Nanobody mutations at a site on phosphoribosyl-AMP cyclohydrolase

The target, a bacterial phosphoribosyl-AMP cyclohydrolase: MSDPLLDAADFTDDGLIPAIVQDAETDQVLMMAYMTAETLQETLDTGRMVYWSRSRQERWVKGQTSGHTQTVEEARLDCDGDTLLFRVHQEGGACHTGFRSCFHRRAADDGWTTDGEKVFDPDAVYE

The starting nanobody (VHH): QWQLVESGGGLVQAGGSLRLSCTASGFTLGPYHMAWYRQTAGNEREWVAFINSDDWTSYAKSVKGRFTISRDNAKNTVYLQMNSLKPEDTAVYYCATTKSAILPREDLHWGQGTPVTVSS

Here is the predicted structure of the unmutated complex.
Amino acid sequence: MSDPLLDAADFTDDGLIPAIVQDAETDQVLMMAYMTAETLQETLDTGRMVYWSRSRQERWVKGQTSGHTQTVEEARLDCDGDTLLFRVHQEGGACHTGFRSCFHRRAADDGWTTDGEKVFDPDAVYE
Amino acid sequence: QWQLVESGGGLVQAGGSLRLSCTASGFTLGPYHMAWYRQTAGNEREWVAFINSDDWTSYAKSVKGRFTISRDNAKNTVYLQMNSLKPEDTAVYYCATTKSAILPREDLHWGQGTPVTVSS
Repeated sequence: MSDPLLDAADFTDDGLIPAIVQDAETDQVLMMAYMTAETLQETLDTGRMVYWSRSRQERWVKGQTSGHTQTVEEARLDCDGDTLLFRVHQEGGACHTGFRSCFHRRAADDGWTTDGEKVFDPDAVYE
Repeated sequence: QWQLVESGGGLVQAGGSLRLSCTASGFTLGPYHMAWYRQTAGNEREWVAFINSDDWTSYAKSVKGRFTISRDNAKNTVYLQMNSLKPEDTAVYYCATTKSAILPREDLHWGQGTPVTVSS
């Protein structure tokens, strides 16, 4: 049975929709990732963020292995219907690099400079 | 017609325990996601814990390991077991529900709240 929330979403020809993920407590943008209709439906049904990995061609439940989970507080759809915004309660880090946010590199005079909050050692988790 | 009634709040010494209950009437809570929030004076309601319809749970960092959310569908009730209480846990506690996983505060069905005071 189709969810009206899914019906409003405008997926690409490849069946994907980008999702911006924002920290519900701090408003920090944590990551951007892609979803299919199926992973979006699972996210809405469970309150757990479920993504589609383009590189691995598979769904993944955020934090299912690592414990770095994202619990959905709120979902929004942009004016064209082709981008989602999720506000989440995140445990740990969004990024495999160990940072709370995947946007931990900022532009500086001599290139991209890392200045984000590191919340775990990725070599200890992903080795 | 949908009502959520929190109970079990009160005054407790730091280090103590308290069990909050949230009983639903006018609907069966089993297919819904349930959450606890708390509010201190001068602040917005703060998310505390979440349980989905399949009993998957998640917790705010400040309470993880000390608080446990659970539910008993036969009693139409959700619980928050609060252990190792700290003065910082002093707040009015609210339960909330929605049919889907999207829980903006404006669209939640809220209870009236139960006050908890943790003295040092």

Residues are numbered sequentially along each chain, not by an antibody scheme. All structures and changes in binding here come from computation, not experiment.

The site spans the end of a target helix and the loop after it (L44 to R48), the stretch from T69 to R76, and nearby H89 and E91. At the start, binder H33, F50, N52 and W56 gather around the helix end and loop, while binder S58 hydrogen-bonds to target T71. Binder Y37 and R105 engage target E73, and binder W47 and K64 meet target H89 and E91, respectively.

Each variant mutates the best nanobody so far, called the parent, and is compared with it.

What does L103G, in CDR3, do to binding?

Result: Predicted binding is weaker. The leucine only grazes target E73, and the glycine lies loosely beside E73 to A75. Binder A101 gains packing on target V72 and a backbone hydrogen bond with A75, so the contacts do not explain the decline.

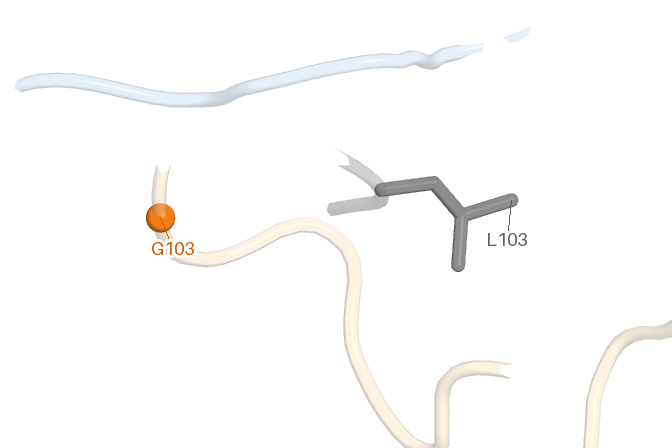
L103G, with the parent overlaid on the new pose, the old side chain gray and the new residue orange; target residues, blue elsewhere, are too distant to draw. Throughout, dashed lines are the polar contacts of just the one model drawn; only those that persist from model to model count as bonds in the text.

How does the CDR3 pair A101R/I102K fare?

Result: The variant is predicted to bind far worse. In the parent, both residues brush target L44, and the isoleucine also skims L5 and E73 to A75. The variant cannot be placed reliably, perhaps because long, charged side chains suit this partly hydrophobic patch poorly.

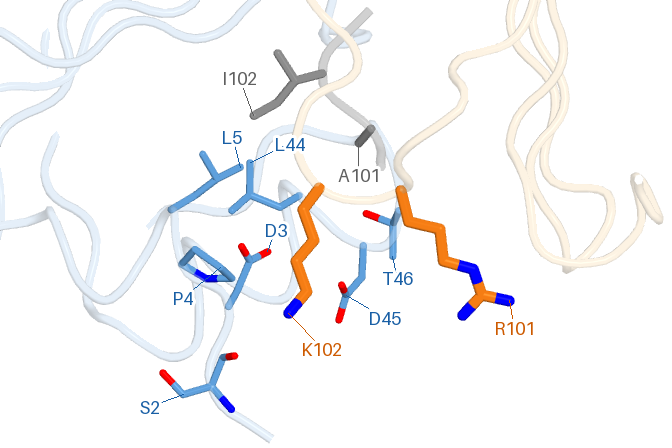
A101R/I102K laid onto the parent's pose, near target S2 to L5 and L44 to T46.

What about L103I/R105N, further along CDR3?

Result: Predicted affinity decreases. The salt bridge from binder R105 to target E73 disappears, and neither new residue keeps a steady contact. The pose shifts, and binder H33 gains a hydrogen bond to the backbone of target L44. Losing the charge pair is a plausible cause, though its effect is not isolated.

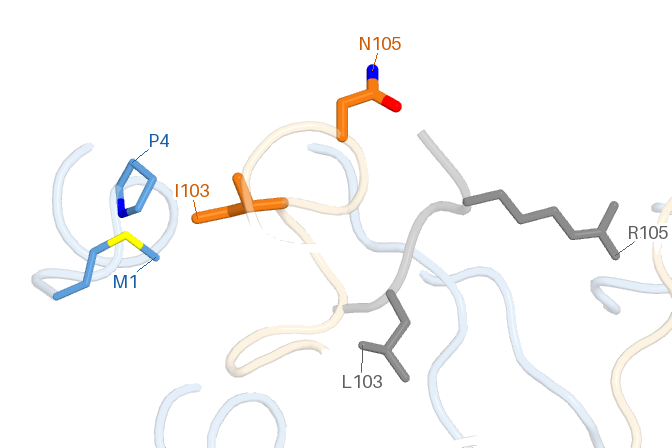
L103I/R105N, with the parent overlaid on the new pose, near target M1 and P4.

What happens with W56D, in CDR2?

Result: Predicted binding is much weaker. The tryptophan rests against target R48 and T69, whereas the variant has no dependable pose. Aspartate might seem a natural partner for arginine, but its charge apparently cannot replace the broad ring.

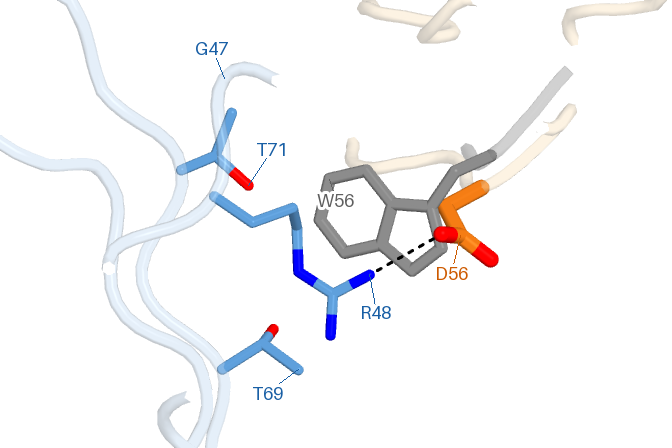
W56D beside target G47, R48, T69 and T71.

And the combination W56D/I102L?

Result: This too is predicted to bind far worse, with no reliable placement. The CDR3 mutation is a conservative swap at a lightly touching position, and removing the ring from target R48 and T69 is probably enough to explain the outcome.

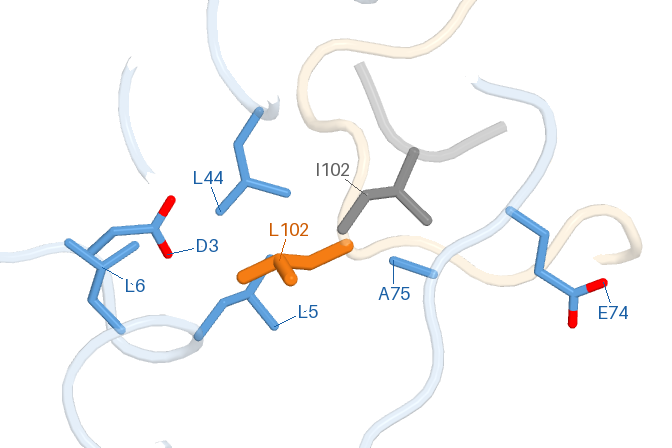
I102L laid onto the parent's pose, near target L5, L6, L44, E74 and A75.

How does H33M, in CDR1, affect binding?

Result: Predicted affinity increases, and this variant becomes the parent. Histidine hydrogen-bonds to the backbone of target D45 and leans on T46; methionine gives up that bond and lies against both residues. A flexible, nonpolar chain may fit the helix end more comfortably. Binder A101 also gains contact with target V72, and binder I102 forms a backbone hydrogen bond with target A75.

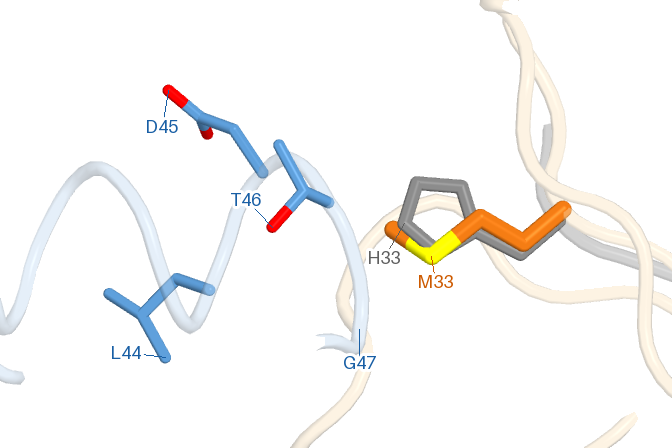
H33M beside target L44 to G47.

What follows from S100I/D107N, both in CDR3?

Result: The variant is predicted to bind better, and both mutations carry forward. Serine hardly reaches target L44, but isoleucine settles against L44 and V72. Binder position 107 has no lasting contact before or after. As the pose shifts, binder Y37 gains packing on target E73, while binder A101 and I102 lose their backbone bonds to the target and A101 leaves target V72. The new hydrophobic contact may drive the gain, but neither mutation is tested alone.

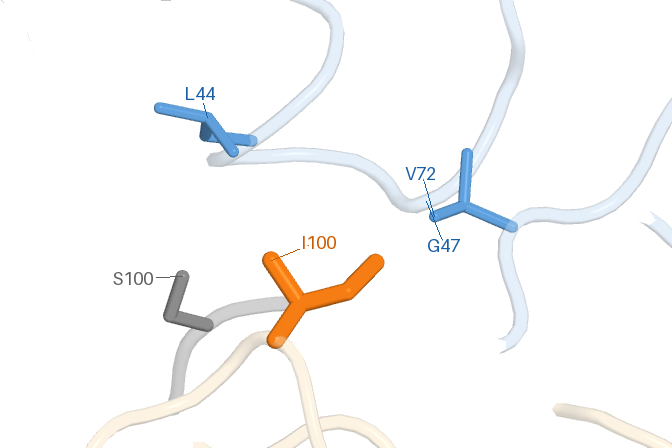
S100I beside target L44, G47 and V72.

How does N52I/Y59R, in CDR2, compare?

Result: Predicted affinity falls sharply, and no trustworthy pose emerges. Binder N52 hydrogen-bonds to the backbone of target T46, which an isoleucine side chain cannot do. Binder Y59 has no steady target contact, though its replacement could also contribute.

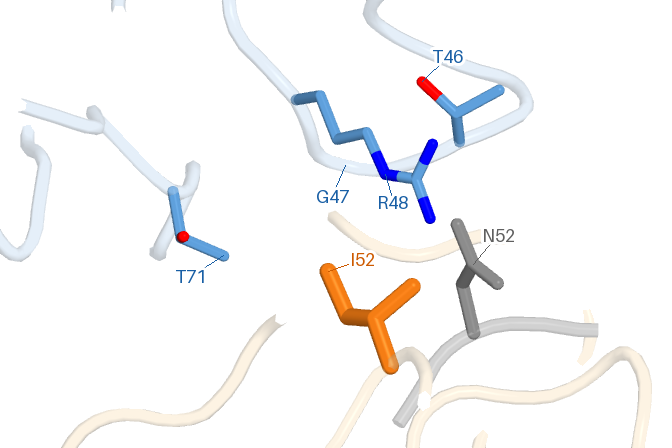
N52I beside target T46, G47, R48 and T71.

What does M33F do at the helix end?

Result: Predicted binding is weaker. Phenylalanine keeps methionine's contacts with target D45 and T46 and adds G47, but the pose moves and binder Y37 loses its packing on target E73. The rigid ring may be harder to accommodate.

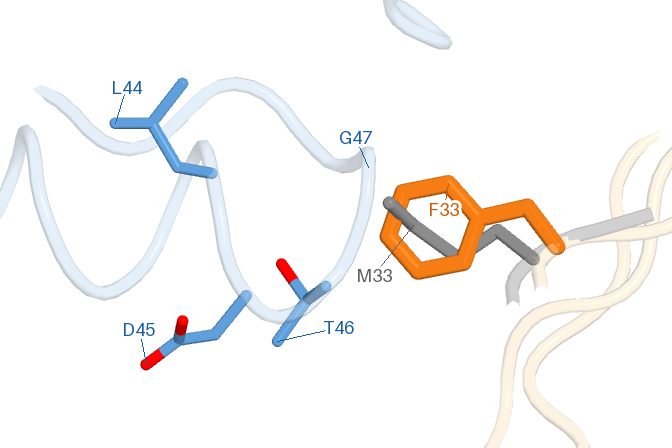
M33F beside target L44 to G47.

How does W56I fare?

Result: It is predicted to bind much worse. With the ring gone from target R48 and T69, the binder's placement is uncertain. Hydrophobic character alone seems insufficient here.

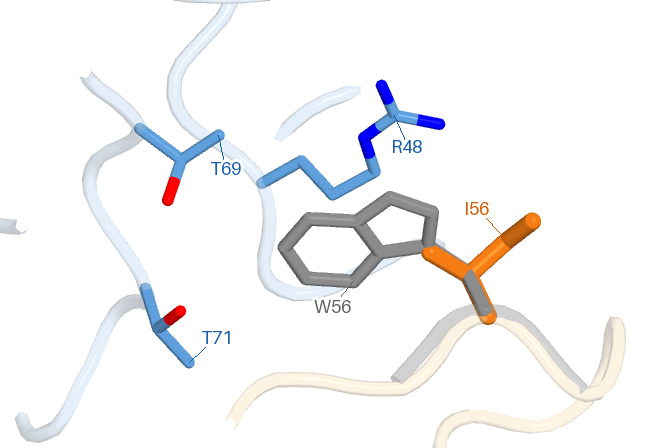
W56I laid onto the parent's pose, near target R48, T69 and T71.

What is the effect of S58G, in CDR2?

Result: Predicted affinity decreases greatly, and the variant has no reliable pose. Glycine removes the hydroxyl that bonds to target T71. That bond probably matters, although added backbone flexibility could also play a part.

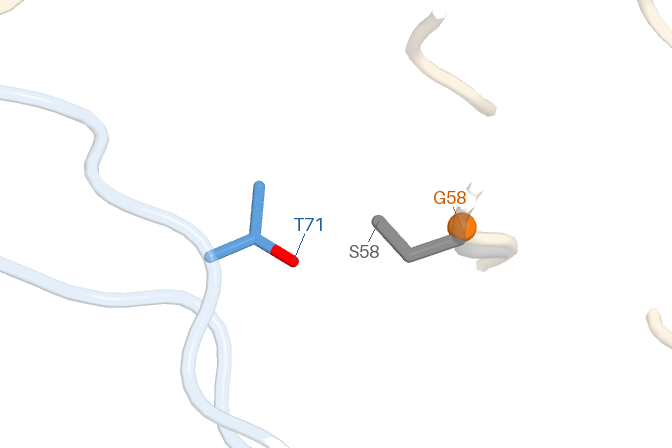
S58G laid onto the parent's pose, beside target T71.

What happens with W56Q?

Result: Predicted binding is far weaker. Where tryptophan covers target R48 and T69, glutamine merely brushes R48. Binder W47 also loses contact with target T71, and a new contact between binder M33 and target G47 apparently does not compensate.

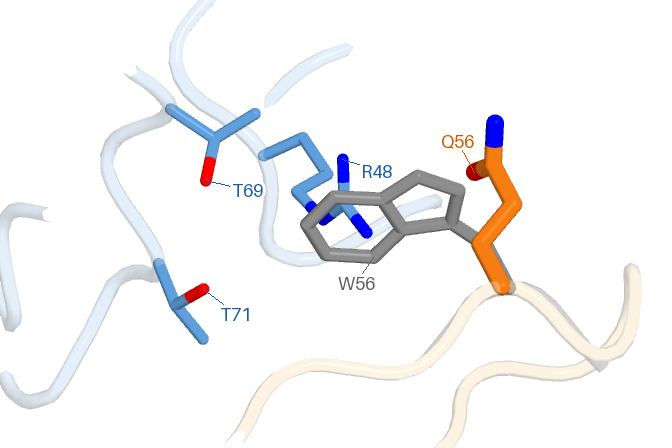
W56Q beside target R48, T69 and T71.

What does I102G/P104R do in CDR3?

Result: Predicted binding is stronger, making this the new parent. Binder position 102 trades packing on target L5 for a backbone hydrogen bond with A75. In the shifted pose, binder A101 regains its backbone bond with target L44 and nestles against L44 and V72, while binder I100 leaves target V72. Binder R104, replacing a proline with no steady contact, sits near the like charge of target R76, normally a drawback. Adding glycine and removing proline may let the loop fit more closely, but their effects cannot be separated.

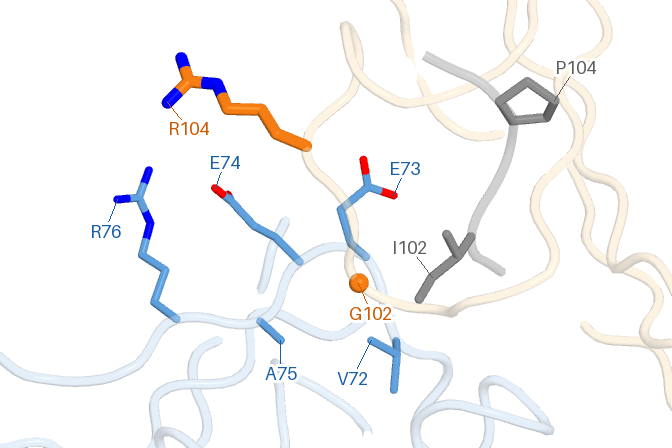
I102G/P104R, with the parent overlaid on the new pose, beside target V72 to R76.

How does F50M, in CDR2, change binding?

Result: The variant is predicted to bind far worse and cannot be positioned with confidence. Phenylalanine lies against target G47 and T71. Glycine leaves the target backbone exposed, and a flat ring probably covers it better than a flexible chain.

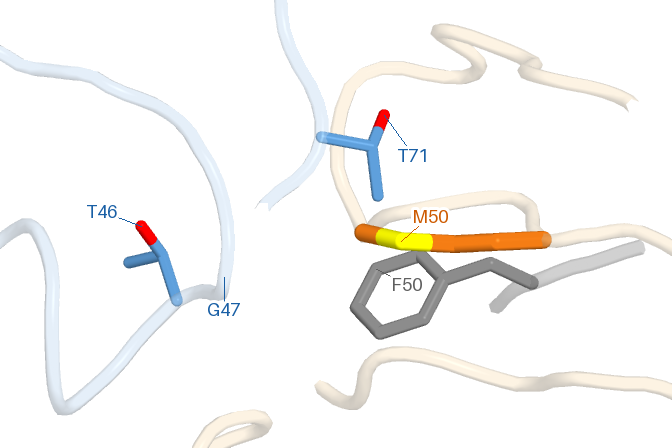
F50M beside target T46, G47 and T71.

What about F50W/N52M?

Result: Predicted affinity drops steeply, again without a dependable pose. The larger ring may crowd target G47 and T71, and methionine cannot reproduce asparagine's bond to the backbone of target T46. Either change, or both, could be responsible.

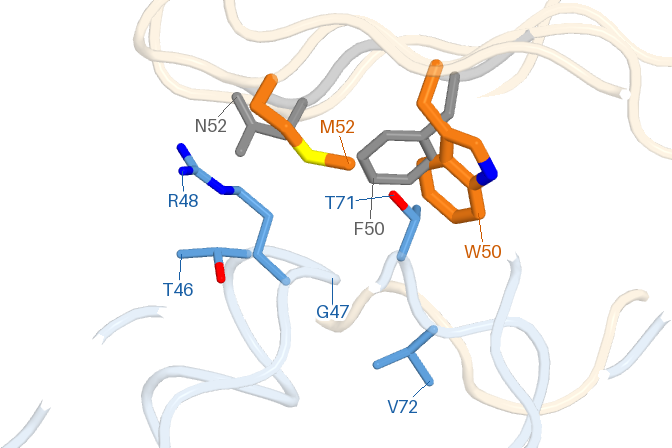
F50W/N52M beside target T46 to R48, T71 and V72.

How does M33I/K99N, spanning CDR1 and CDR3, fare?

Result: Predicted binding is much weaker. Isoleucine touches target T46 but no longer D45, and binder position 99 loses its faint contact with target L44. The pose shifts, separating binder A101 from target V72 and breaking the bond from binder G102 to target A75. These losses seem to outweigh any relief from moving binder R104 away from target R76.

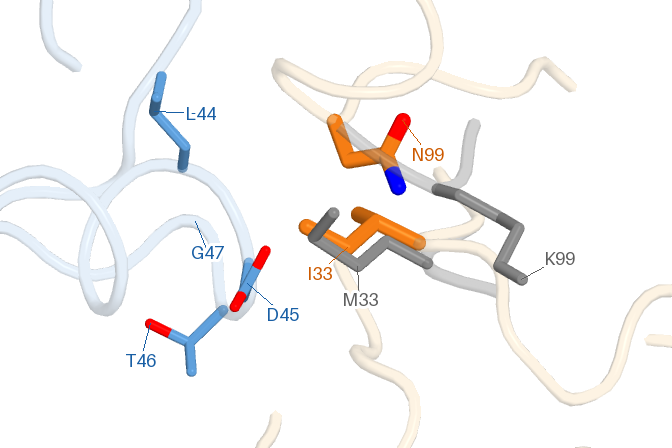
M33I/K99N beside target L44 to G47.

What follows from N52M/R105S?

Result: This variant is predicted to bind far worse, and its pose is unresolved. It removes the side chains that hydrogen-bond to target T46 and pair with target E73, so the cost cannot be assigned to either alone.

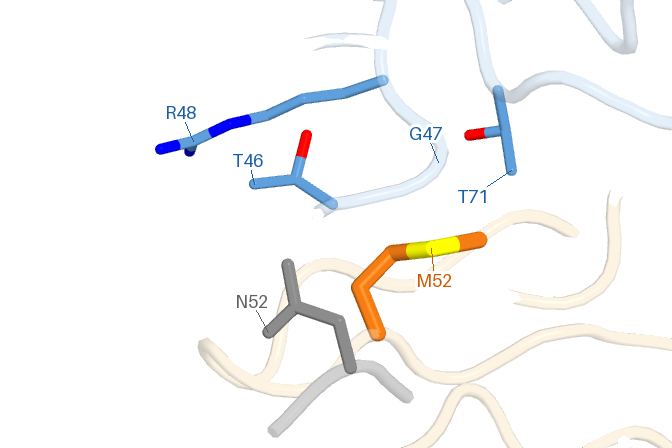
N52M beside target T46, G47, R48 and T71.

What does W56D do in the current parent?

Result: Predicted affinity decreases greatly. The pose shifts, and aspartate only grazes target R48, losing the ring's packing on R48 and T69. Binder R104 moves away from target R76, but that does not rescue the variant.

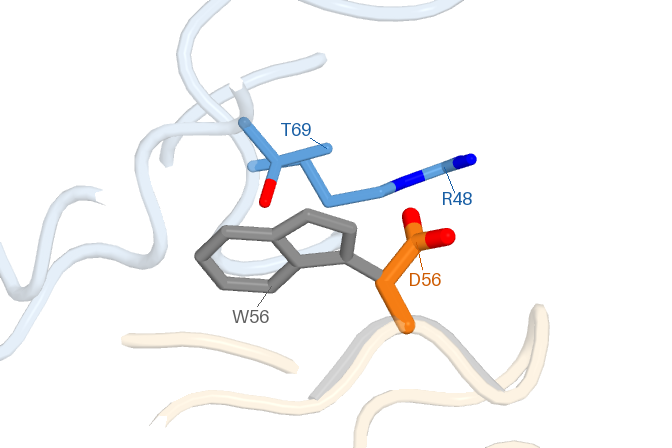
W56D, with the parent overlaid on the new pose, beside target R48 and T69.

The best design overall carries H33M/S100I/I102G/P104R/D107N. It is predicted to bind far better than the starting nanobody, and its interface is modelled with confidence.

Its sequence: QWQLVESGGGLVQAGGSLRLSCTASGFTLGPYMMAWYRQTAGNEREWVAFINSDDWTSYAKSVKGRFTISRDNAKNTVYLQMNSLKPEDTAVYYCATTKIAGLRRENLHWGQGTPVTVSS

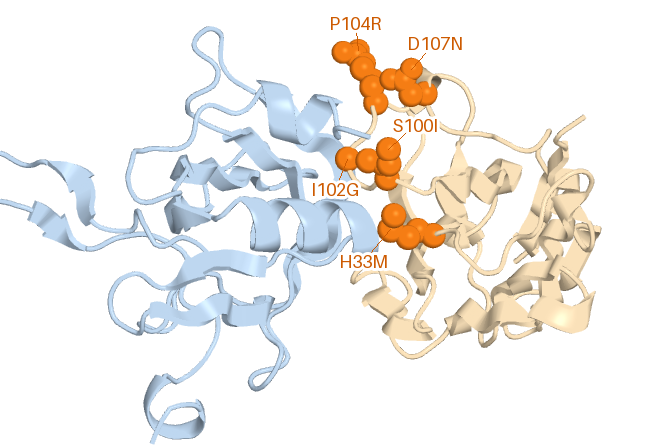
The final complex, with the target pale blue, the binder pale orange and the side chains that differ from the start as orange spheres.

Against this target, the predictions favor a CDR2 that combines aromatic packing with short polar side chains. Binder W56 covers target R48 and T69, binder F50 covers target G47 and T71, and binder S58 hydrogen-bonds to target T71. Binder N52, at the target T46 backbone, and binder R105, at target E73, also look worth keeping, though they are only changed alongside other residues. Binder framework residues Y37, W47 and K64 contact the target, but their importance is untested.

At the target's helix end, the predictions prefer methionine at binder position 33 to histidine or phenylalanine. In CDR3, paired mutations suggest a preference for nonpolar residues near target L44 and V72, and for small residues that let the binder backbone bond to target L44 and A75. The predictions argue against replacing the CDR2 rings, removing the polar partners of target T46, T71 and E73, or placing long, positively charged side chains at both binder positions 101 and 102.